Minibinder mutants against a DUF1687 domain protein

The starting design was a helical minibinder of 94 residues that sat against a DUF1687 domain containing protein from leotiomyceta. All structures and binding outcomes here were computed from modeled complexes, not measured.

Target sequence: MFKRLFGEHGAKNVVTLFHKPSSQASTRVLTLLKQTHAQSAATATGDQASSHDAQSKAERADFELDVTEAPPTSDQLKNIMEYLGGASAASKVVTGASSEIDALRRLQADGNTFQRPLVVNWNSGRAVVGENESEILSLLKKSAESS

Starting design: SEEELERIFEEILERVARRAARRGERDPRRLIDRFYEALEEADLSRRDRRRIQRLFNAMFAMPRFKERLYGNYGEGLTAEEFFEVMLAFLREEQ

In silico complex, binder last:
């Protein structure tokens, strides 16, 4: 059981975009991530004879792309702030927040207080707030885990 | 140790089940919160806890997992159903 729990997630990063469709910045980030995801799948040297749909192409990409309009869960928010430097990141992630606890309360009251676009690599523990292309592309690279 | 991690995981599942039952918890997002609360209380080193947190952070964010969890249980699920989805998903990713 625990061998399966740990072994299946070590090969490919899972990257989430917290998307806001009404934001031009967020749409530019979405386009960047989709293009990068598609390019990584296209350069993979896989057998394509048995596969013919977008799902199969996504499985060959260098990372899994999760695009969500839902706000983060409480634990996702805590992790995102930790990745961005701890409690001092609260105001960068949640509008008006003065602390981690304040950020959590504001998010629970109004999901629109969460800053978007925001990109997270859950495996490497990295996050980018906003649309900085070079930071986002750096986030997509596999790297050795640091702790 | 592998045996120690398995024991700790079972304790986490039991704790989530007890808390969910007392509250009538059926919301998958709250069940995930209960899982992380139990993980924080588990007897784990800081390094092991962070590794497990990142593993589950990634799993819970996977589109296929979210479809299985939210798409099939629109009215909510018990802690036992939640763990069955988790375990079934892990077996299938083999």

Binder helix 3 formed most of the interface. Its Ile52, Leu55 and Phe56, with help from helices 1 and 5, covered the target's N-terminal Phe2, Leu5 and Phe6. Binder Asn57 hydrogen-bonded to target Asn79 and Tyr83, while Ala58 and Ala61 lay against target Val14 and Trp122. Binder Arg50, Arg64 and Lys66 formed salt bridges with target Glu82, Glu64 and Asp66, respectively. Every mutation was in the binder, made on the best design so far.

With Ala61→Thr, the binder was predicted to grip the target far worse. Alanine had rested on target Trp122, and the mutant could not be placed reliably. A branched, partly polar side chain may fit poorly against that ring.

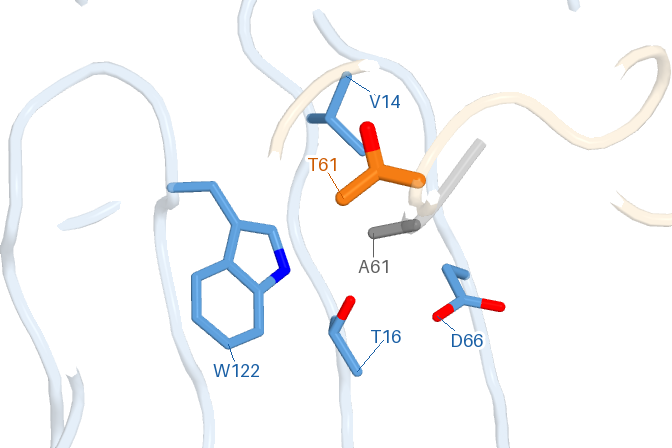
Ala61→Thr laid onto the earlier pose near target Val14, Thr16, Asp66 and Trp122, with the old side chain gray, the new one orange and target residues blue. Each close-up shows one of several predicted models, with close polar atoms joined by dashes; the text goes by what most predictions agree on, which may be fewer bonds.

Per the model, binding after Met62→Phe and Arg64→Tyr moved sharply downward from the starting design, and no dependable pose emerged. Met62 had touched target Val14, and Arg64 had paired with target Glu64. Either the rigid rings or the lost charge could have been responsible.

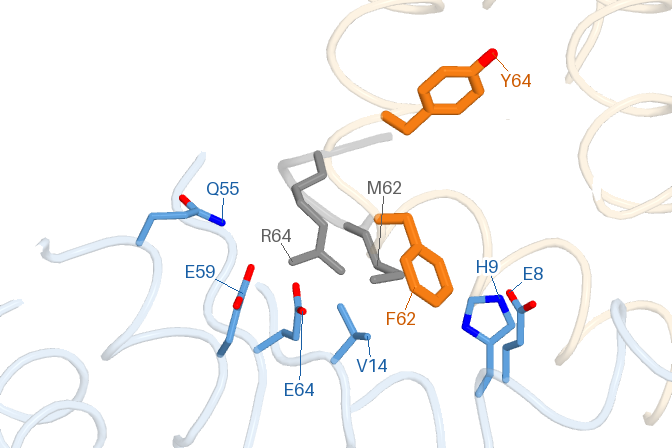
Met62→Phe and Arg64→Tyr laid onto the earlier pose near target Glu8, His9, Val14 and Glu64.

Arg47→Glu was predicted to be about neutral for binding. Neither side chain at this helix 3 position kept a contact with the target, which probably explains why reversing the charge mattered so little.

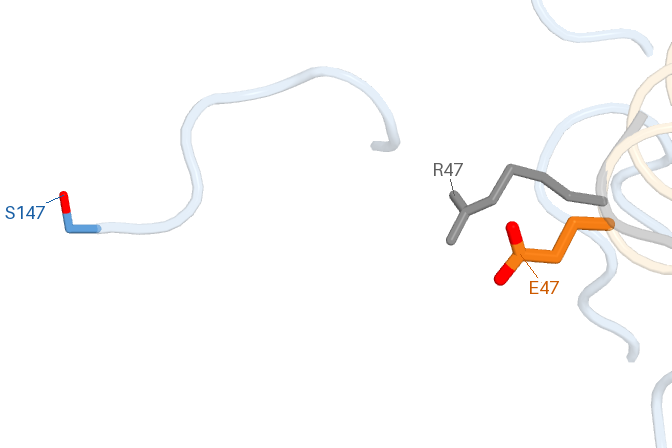
Arg47→Glu, shown with target Ser147.

The mutant carrying Ala17→Leu and Ile52→Leu was expected to associate about as readily as the starting design. Position 17 stayed out of the interface, and leucine took over isoleucine's hydrophobic contact with target Phe6. Binder Glu6 gained a hydrogen bond to the backbone of target Phe2, without evident benefit.

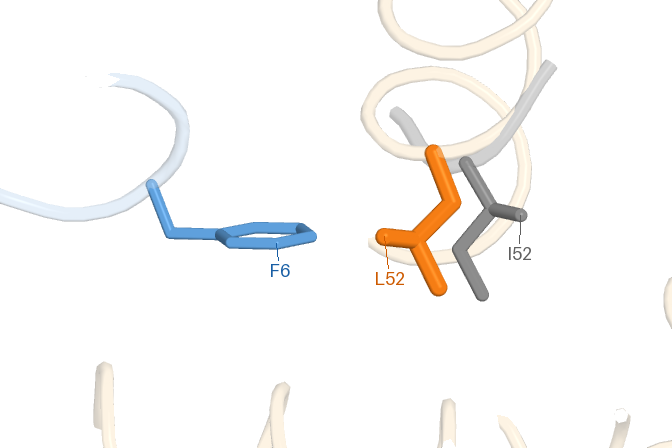
Ile52→Leu beside target Phe6.

With Ile52→Thr and Glu93→Asn, the modeled grip was about the same. The smaller, polar threonine let go of target Phe6, and Asn93 only grazed target Arg4 and Leu5. New contacts, including binder Phe9 with target Phe6 and binder Gln53 with target Asn79, may have compensated.

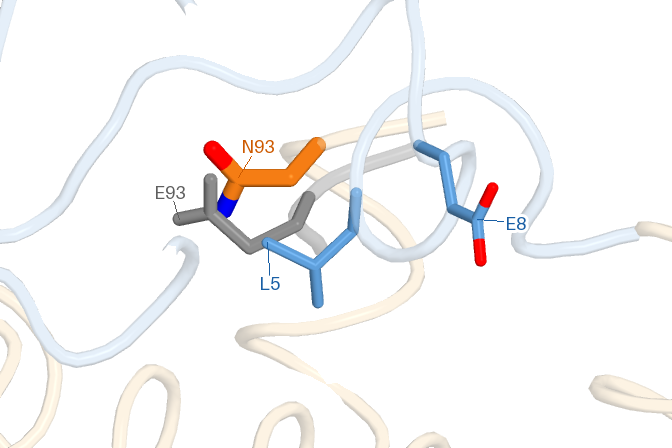
Glu93→Asn with target Leu5 and Glu8.

Computed binding after Tyr36→Phe, Ala58→Leu and Leu87→Val fell steeply, so the starting design still stood. Tyr36 had leaned on target Asp75 and Ala58 on target Val14, while Leu87 had brushed target Met1. The mutant had no trustworthy pose. Crowding at position 58 is plausible, though the mutations were not separated.

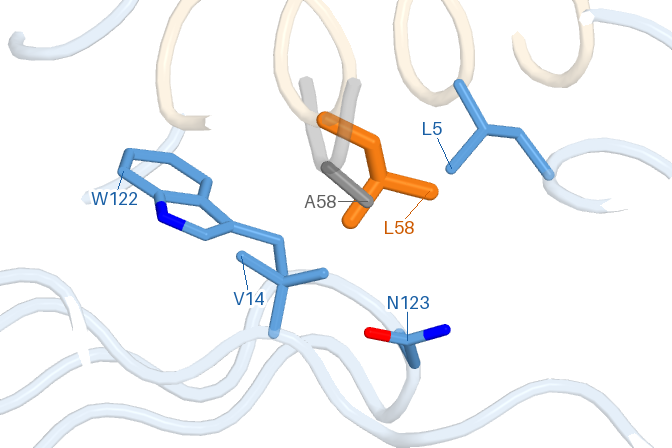
Ala58→Leu among target Leu5, Val14, Trp122 and Asn123.

For this binder, Asp33→Glu greatly helped predicted binding, and the mutant became the best design so far. Aspartate on helix 2 had sat near the likewise negative target Asp75, whereas the longer glutamate made no lasting contact in this model. The pose shifted: binder Glu10 and Leu13 met target Phe2, and binder Glu6 hydrogen-bonded to its backbone. Since the charge was unchanged, the gain may have come from this reseating.

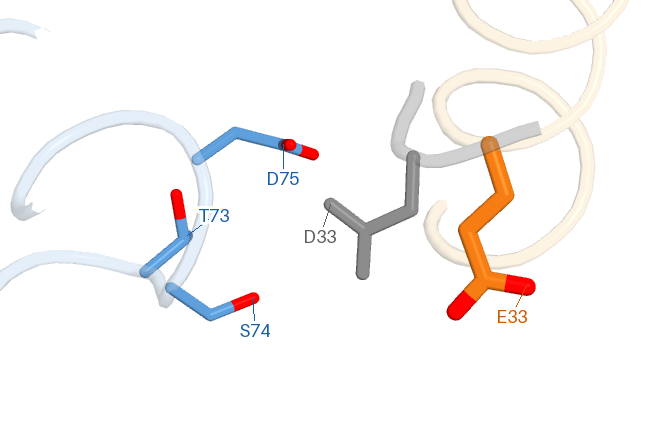
Asp33→Glu near target Thr73, Ser74 and Asp75.

A mutant adding Gln53→Ser, Leu55→Trp and Glu92→Gln was predicted to associate far less readily than the Glu33 design. The short serine lost a hydrogen bond to target Asn79, tryptophan touched target Phe6 but no longer Leu5, and position 92 left target Arg4. A new hydrogen bond from binder Tyr36 to target Asn79 apparently did not make up for these losses.

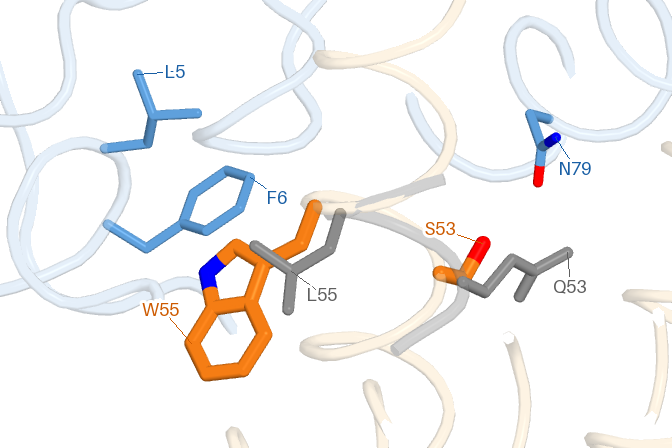
Leu55→Trp and Gln53→Ser with target Leu5, Phe6 and Asn79.

With Leu13→Ile, Asn57→Phe and Leu90→Gln, the predicted grip was much weaker. Ile13 lost target Phe2. Phe57 lay against target Asp75, Gln76, Asn79 and Trp122, but its ring could not replace asparagine's hydrogen bonds. Leu90 had covered target Phe2 and Leu5 and made backbone hydrogen bonds with target Lys3 and Arg4, a stretch that glutamine hardly reached. Both polar and hydrophobic losses could have contributed.

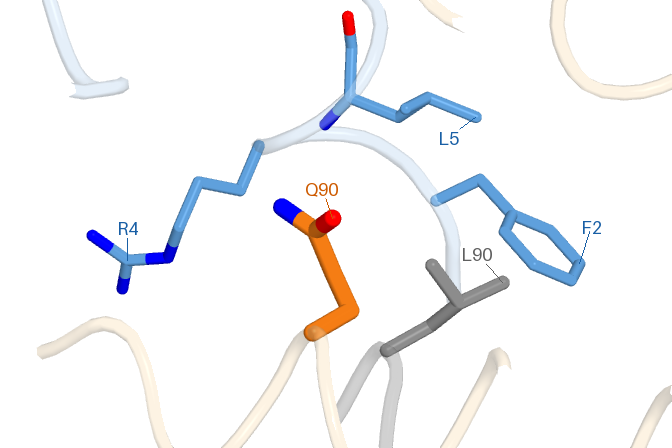
Leu90→Gln with target Phe2, Arg4 and Leu5.

Per the model, binding after Glu6→Asp, Pro63→Arg and Arg64→Gln moved downward. The shorter Asp6 stayed against target Met1, Phe2 and Phe6 but lost the hydrogen bond to the Phe2 backbone. Arg63 traded proline's packing against target Glu64 and Asp66 for a backbone hydrogen bond to Glu64. Gln64 removed a positive charge that had sat near target Arg4 in the shifted pose, but any relief seemed to be outweighed.

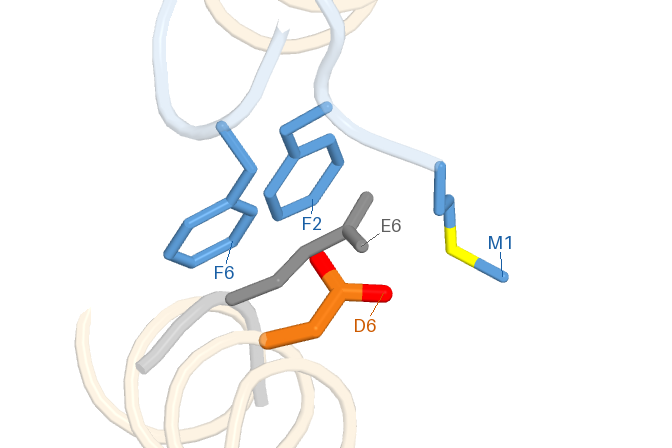
Glu6→Asp near target Met1, Phe2 and Phe6, with the old binder laid onto the new pose.

Together, Ala61→Met, Leu90→Ile and Glu92→Ser strongly hindered computed binding. Met61 still touched target Trp122. Ile90 kept target Leu5 but lost Phe2 and the backbone hydrogen bonds, and Ser92 lost target Arg4. Binder Phe9 and Leu13 also came off target Phe2, suggesting a disturbed hold on the N-terminal helix that cannot be assigned to one mutation.

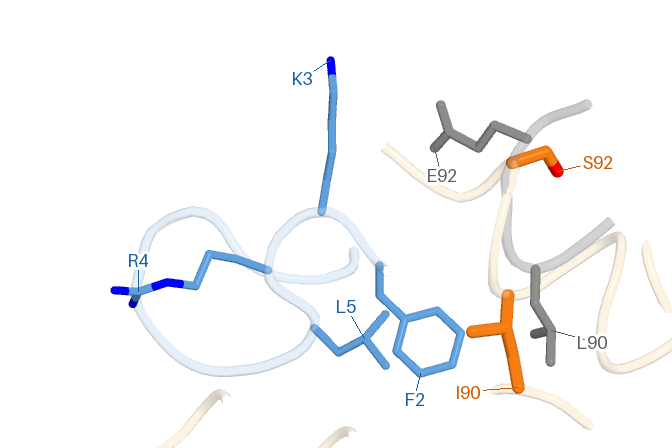
Leu90→Ile and Glu92→Ser with target Phe2, Lys3, Arg4 and Leu5.

The Ala58→Met mutant was expected to associate less readily than the best design so far. Methionine kept target Val14 and also reached target Ala11 and Asn123. However, binder Phe9 lost target Leu5, and the backbone of binder Phe89 lost its hydrogen bond to target Arg4. Extra bulk here seems to have bought local contacts at the expense of the wider fit.

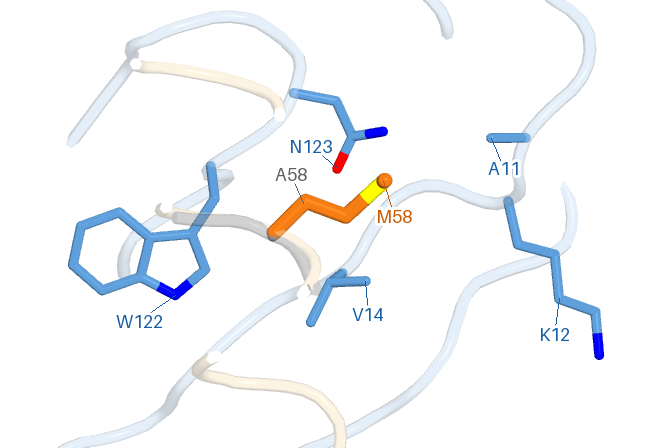
Ala58→Met among target Ala11, Lys12, Val14, Trp122 and Asn123.

With Glu2→Gln, Ala58→Leu and Arg91→Leu, the binder was predicted to grip far worse, and its placement became uncertain. The original residues had touched target Phe6, Val14 and Phe2, respectively. A second poor result with Leu58 fitted the idea of limited room, without isolating it.

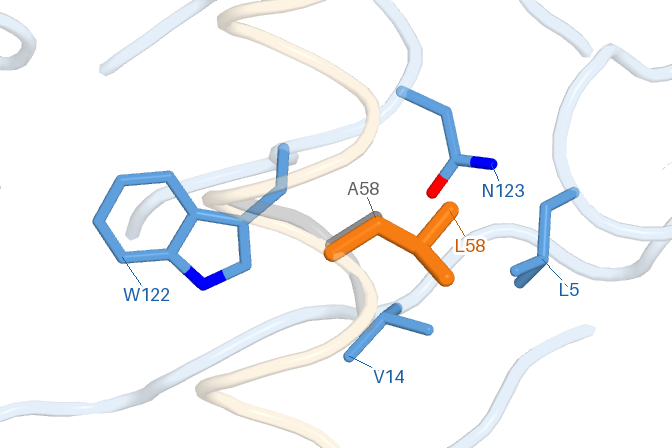
Ala58→Leu with target Leu5, Val14, Trp122 and Asn123.

Modeled binding after Leu5→Glu and Ala58→Asp dropped sharply, leaving no reliable pose. Binder Leu5 had rested on target Phe6, and Ala58 on target Val14. Both mutations brought a carboxylate to a hydrophobic contact, where shedding its water would probably be costly.

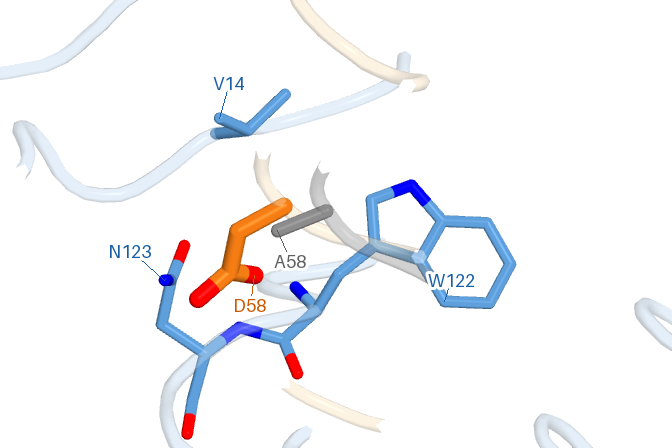
Ala58→Asp laid onto the earlier pose near target Val14, Trp122 and Asn123.

The combination of Leu55→Gln, Met62→His and Glu93→Gln helped predicted binding and was carried forward with Glu33. Gln55 kept leucine's contacts with target Leu5 and Phe6 and added a hydrogen bond to the Leu5 backbone. His62 lay against target Val14 and Glu64 as methionine had, and position 93 stayed out of contact. Glutamine's ability to both pack and hydrogen-bond may have helped, but no mutation was tested alone.

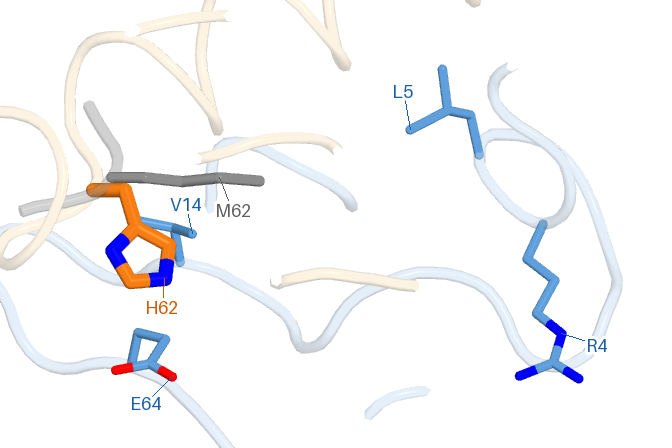
Met62→His with target Arg4, Leu5, Val14 and Glu64.

The mutant with Leu13→Glu and Asn57→Ser was predicted to associate more readily than that design, and replaced it as the best so far. Position 13 gave up only a marginal touch on target Phe2. Ser57 kept the hydrogen bond to target Asn79 and the contact with Trp122, but lost the bond to Tyr83. Binder Arg54 and Leu87 gained contacts with target Asn123 and Met1, respectively, though these changes do not clearly explain the gain.

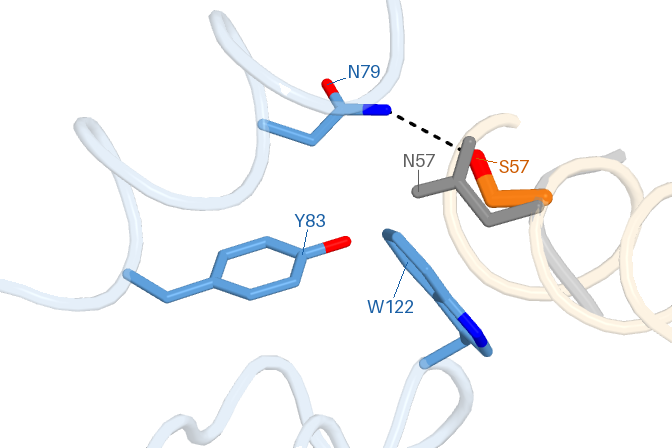
Asn57→Ser with target Asn79, Tyr83 and Trp122.

With Phe9→Tyr and Ala58→Gly, the computed grip was about the same, and neither was kept. Phenylalanine had touched target Phe2, Leu5 and Phe6, whereas tyrosine held only Phe2. Glycine merely skimmed target Val14, Trp122 and Asn123. The thinner contacts carried no evident cost, suggesting that position 58 tolerated shrinking better than growing.

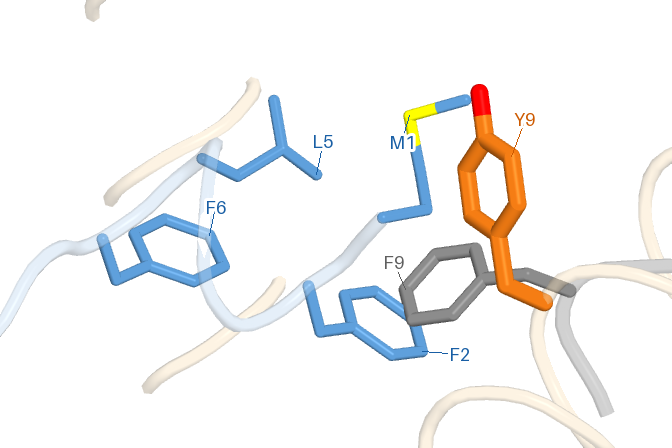
Phe9→Tyr with target Met1, Phe2, Leu5 and Phe6.

Per the model, binding after Glu33→Lys, Gln53→Arg and Leu90→Ile moved neither clearly up nor down, and the set was not kept. Glu33, by now near target Asp75, gave way to a lysine near target Lys78, exchanging one like-charge pairing for another. Arg53 kept the hydrogen bond to target Asn79 and added a salt bridge to target Glu82, while Ile90 touched target Phe2 as well as Leu5. The added contacts brought no apparent net gain.

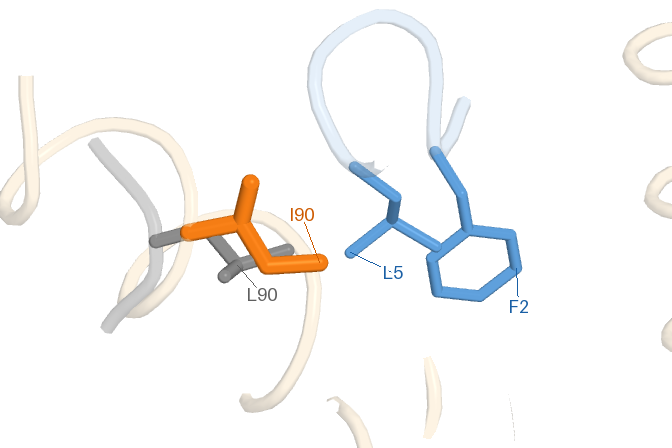
Leu90→Ile with target Phe2 and Leu5.

The best design overall carried Leu13→Glu, Asp33→Glu, Leu55→Gln, Asn57→Ser, Met62→His and Glu93→Gln. It was predicted to bind far better than the starting design, with a confidently modeled interface.

Final design: SEEELERIFEEIEERVARRAARRGERDPRRLIERFYEALEEADLSRRDRRRIQRQFSAMFAHPRFKERLYGNYGEGLTAEEFFEVMLAFLREQQ

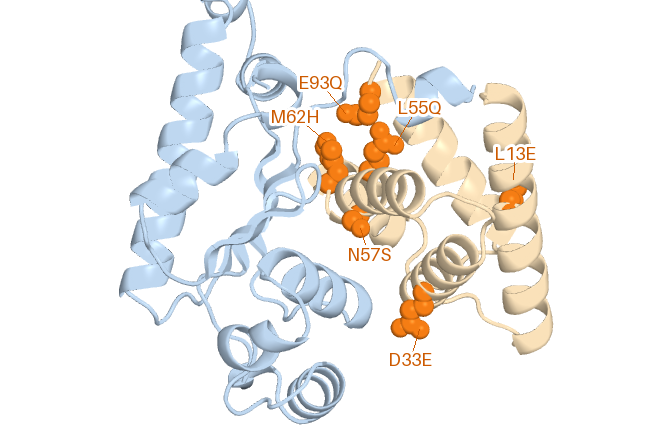
The whole final complex, with the target pale blue, the binder pale orange and side chains that differ from the start as orange spheres.

The predictions favored a largely hydrophobic cradle for target Phe2, Leu5 and Phe6, built from binder Phe9, Ile52, Phe56 and Leu90, with glutamine accepted at 55. Against target Val14 and Trp122 they favored small side chains, with alanine at binder positions 58 and 61. Target Asn79 was well served by hydrogen-bonding residues at binder 53 and 57, and target Glu82 and Asp66 by binder Arg50 and Lys66. Glutamate in place of aspartate at 33 gave the only gain traced to a single mutation. The predictions argued against threonine at 61 and bulk at 58. Less certainly, because the mutations came in groups, they also disfavored acids at 5 and 58, large aromatics at 55 and 57, and a polar side chain at 90.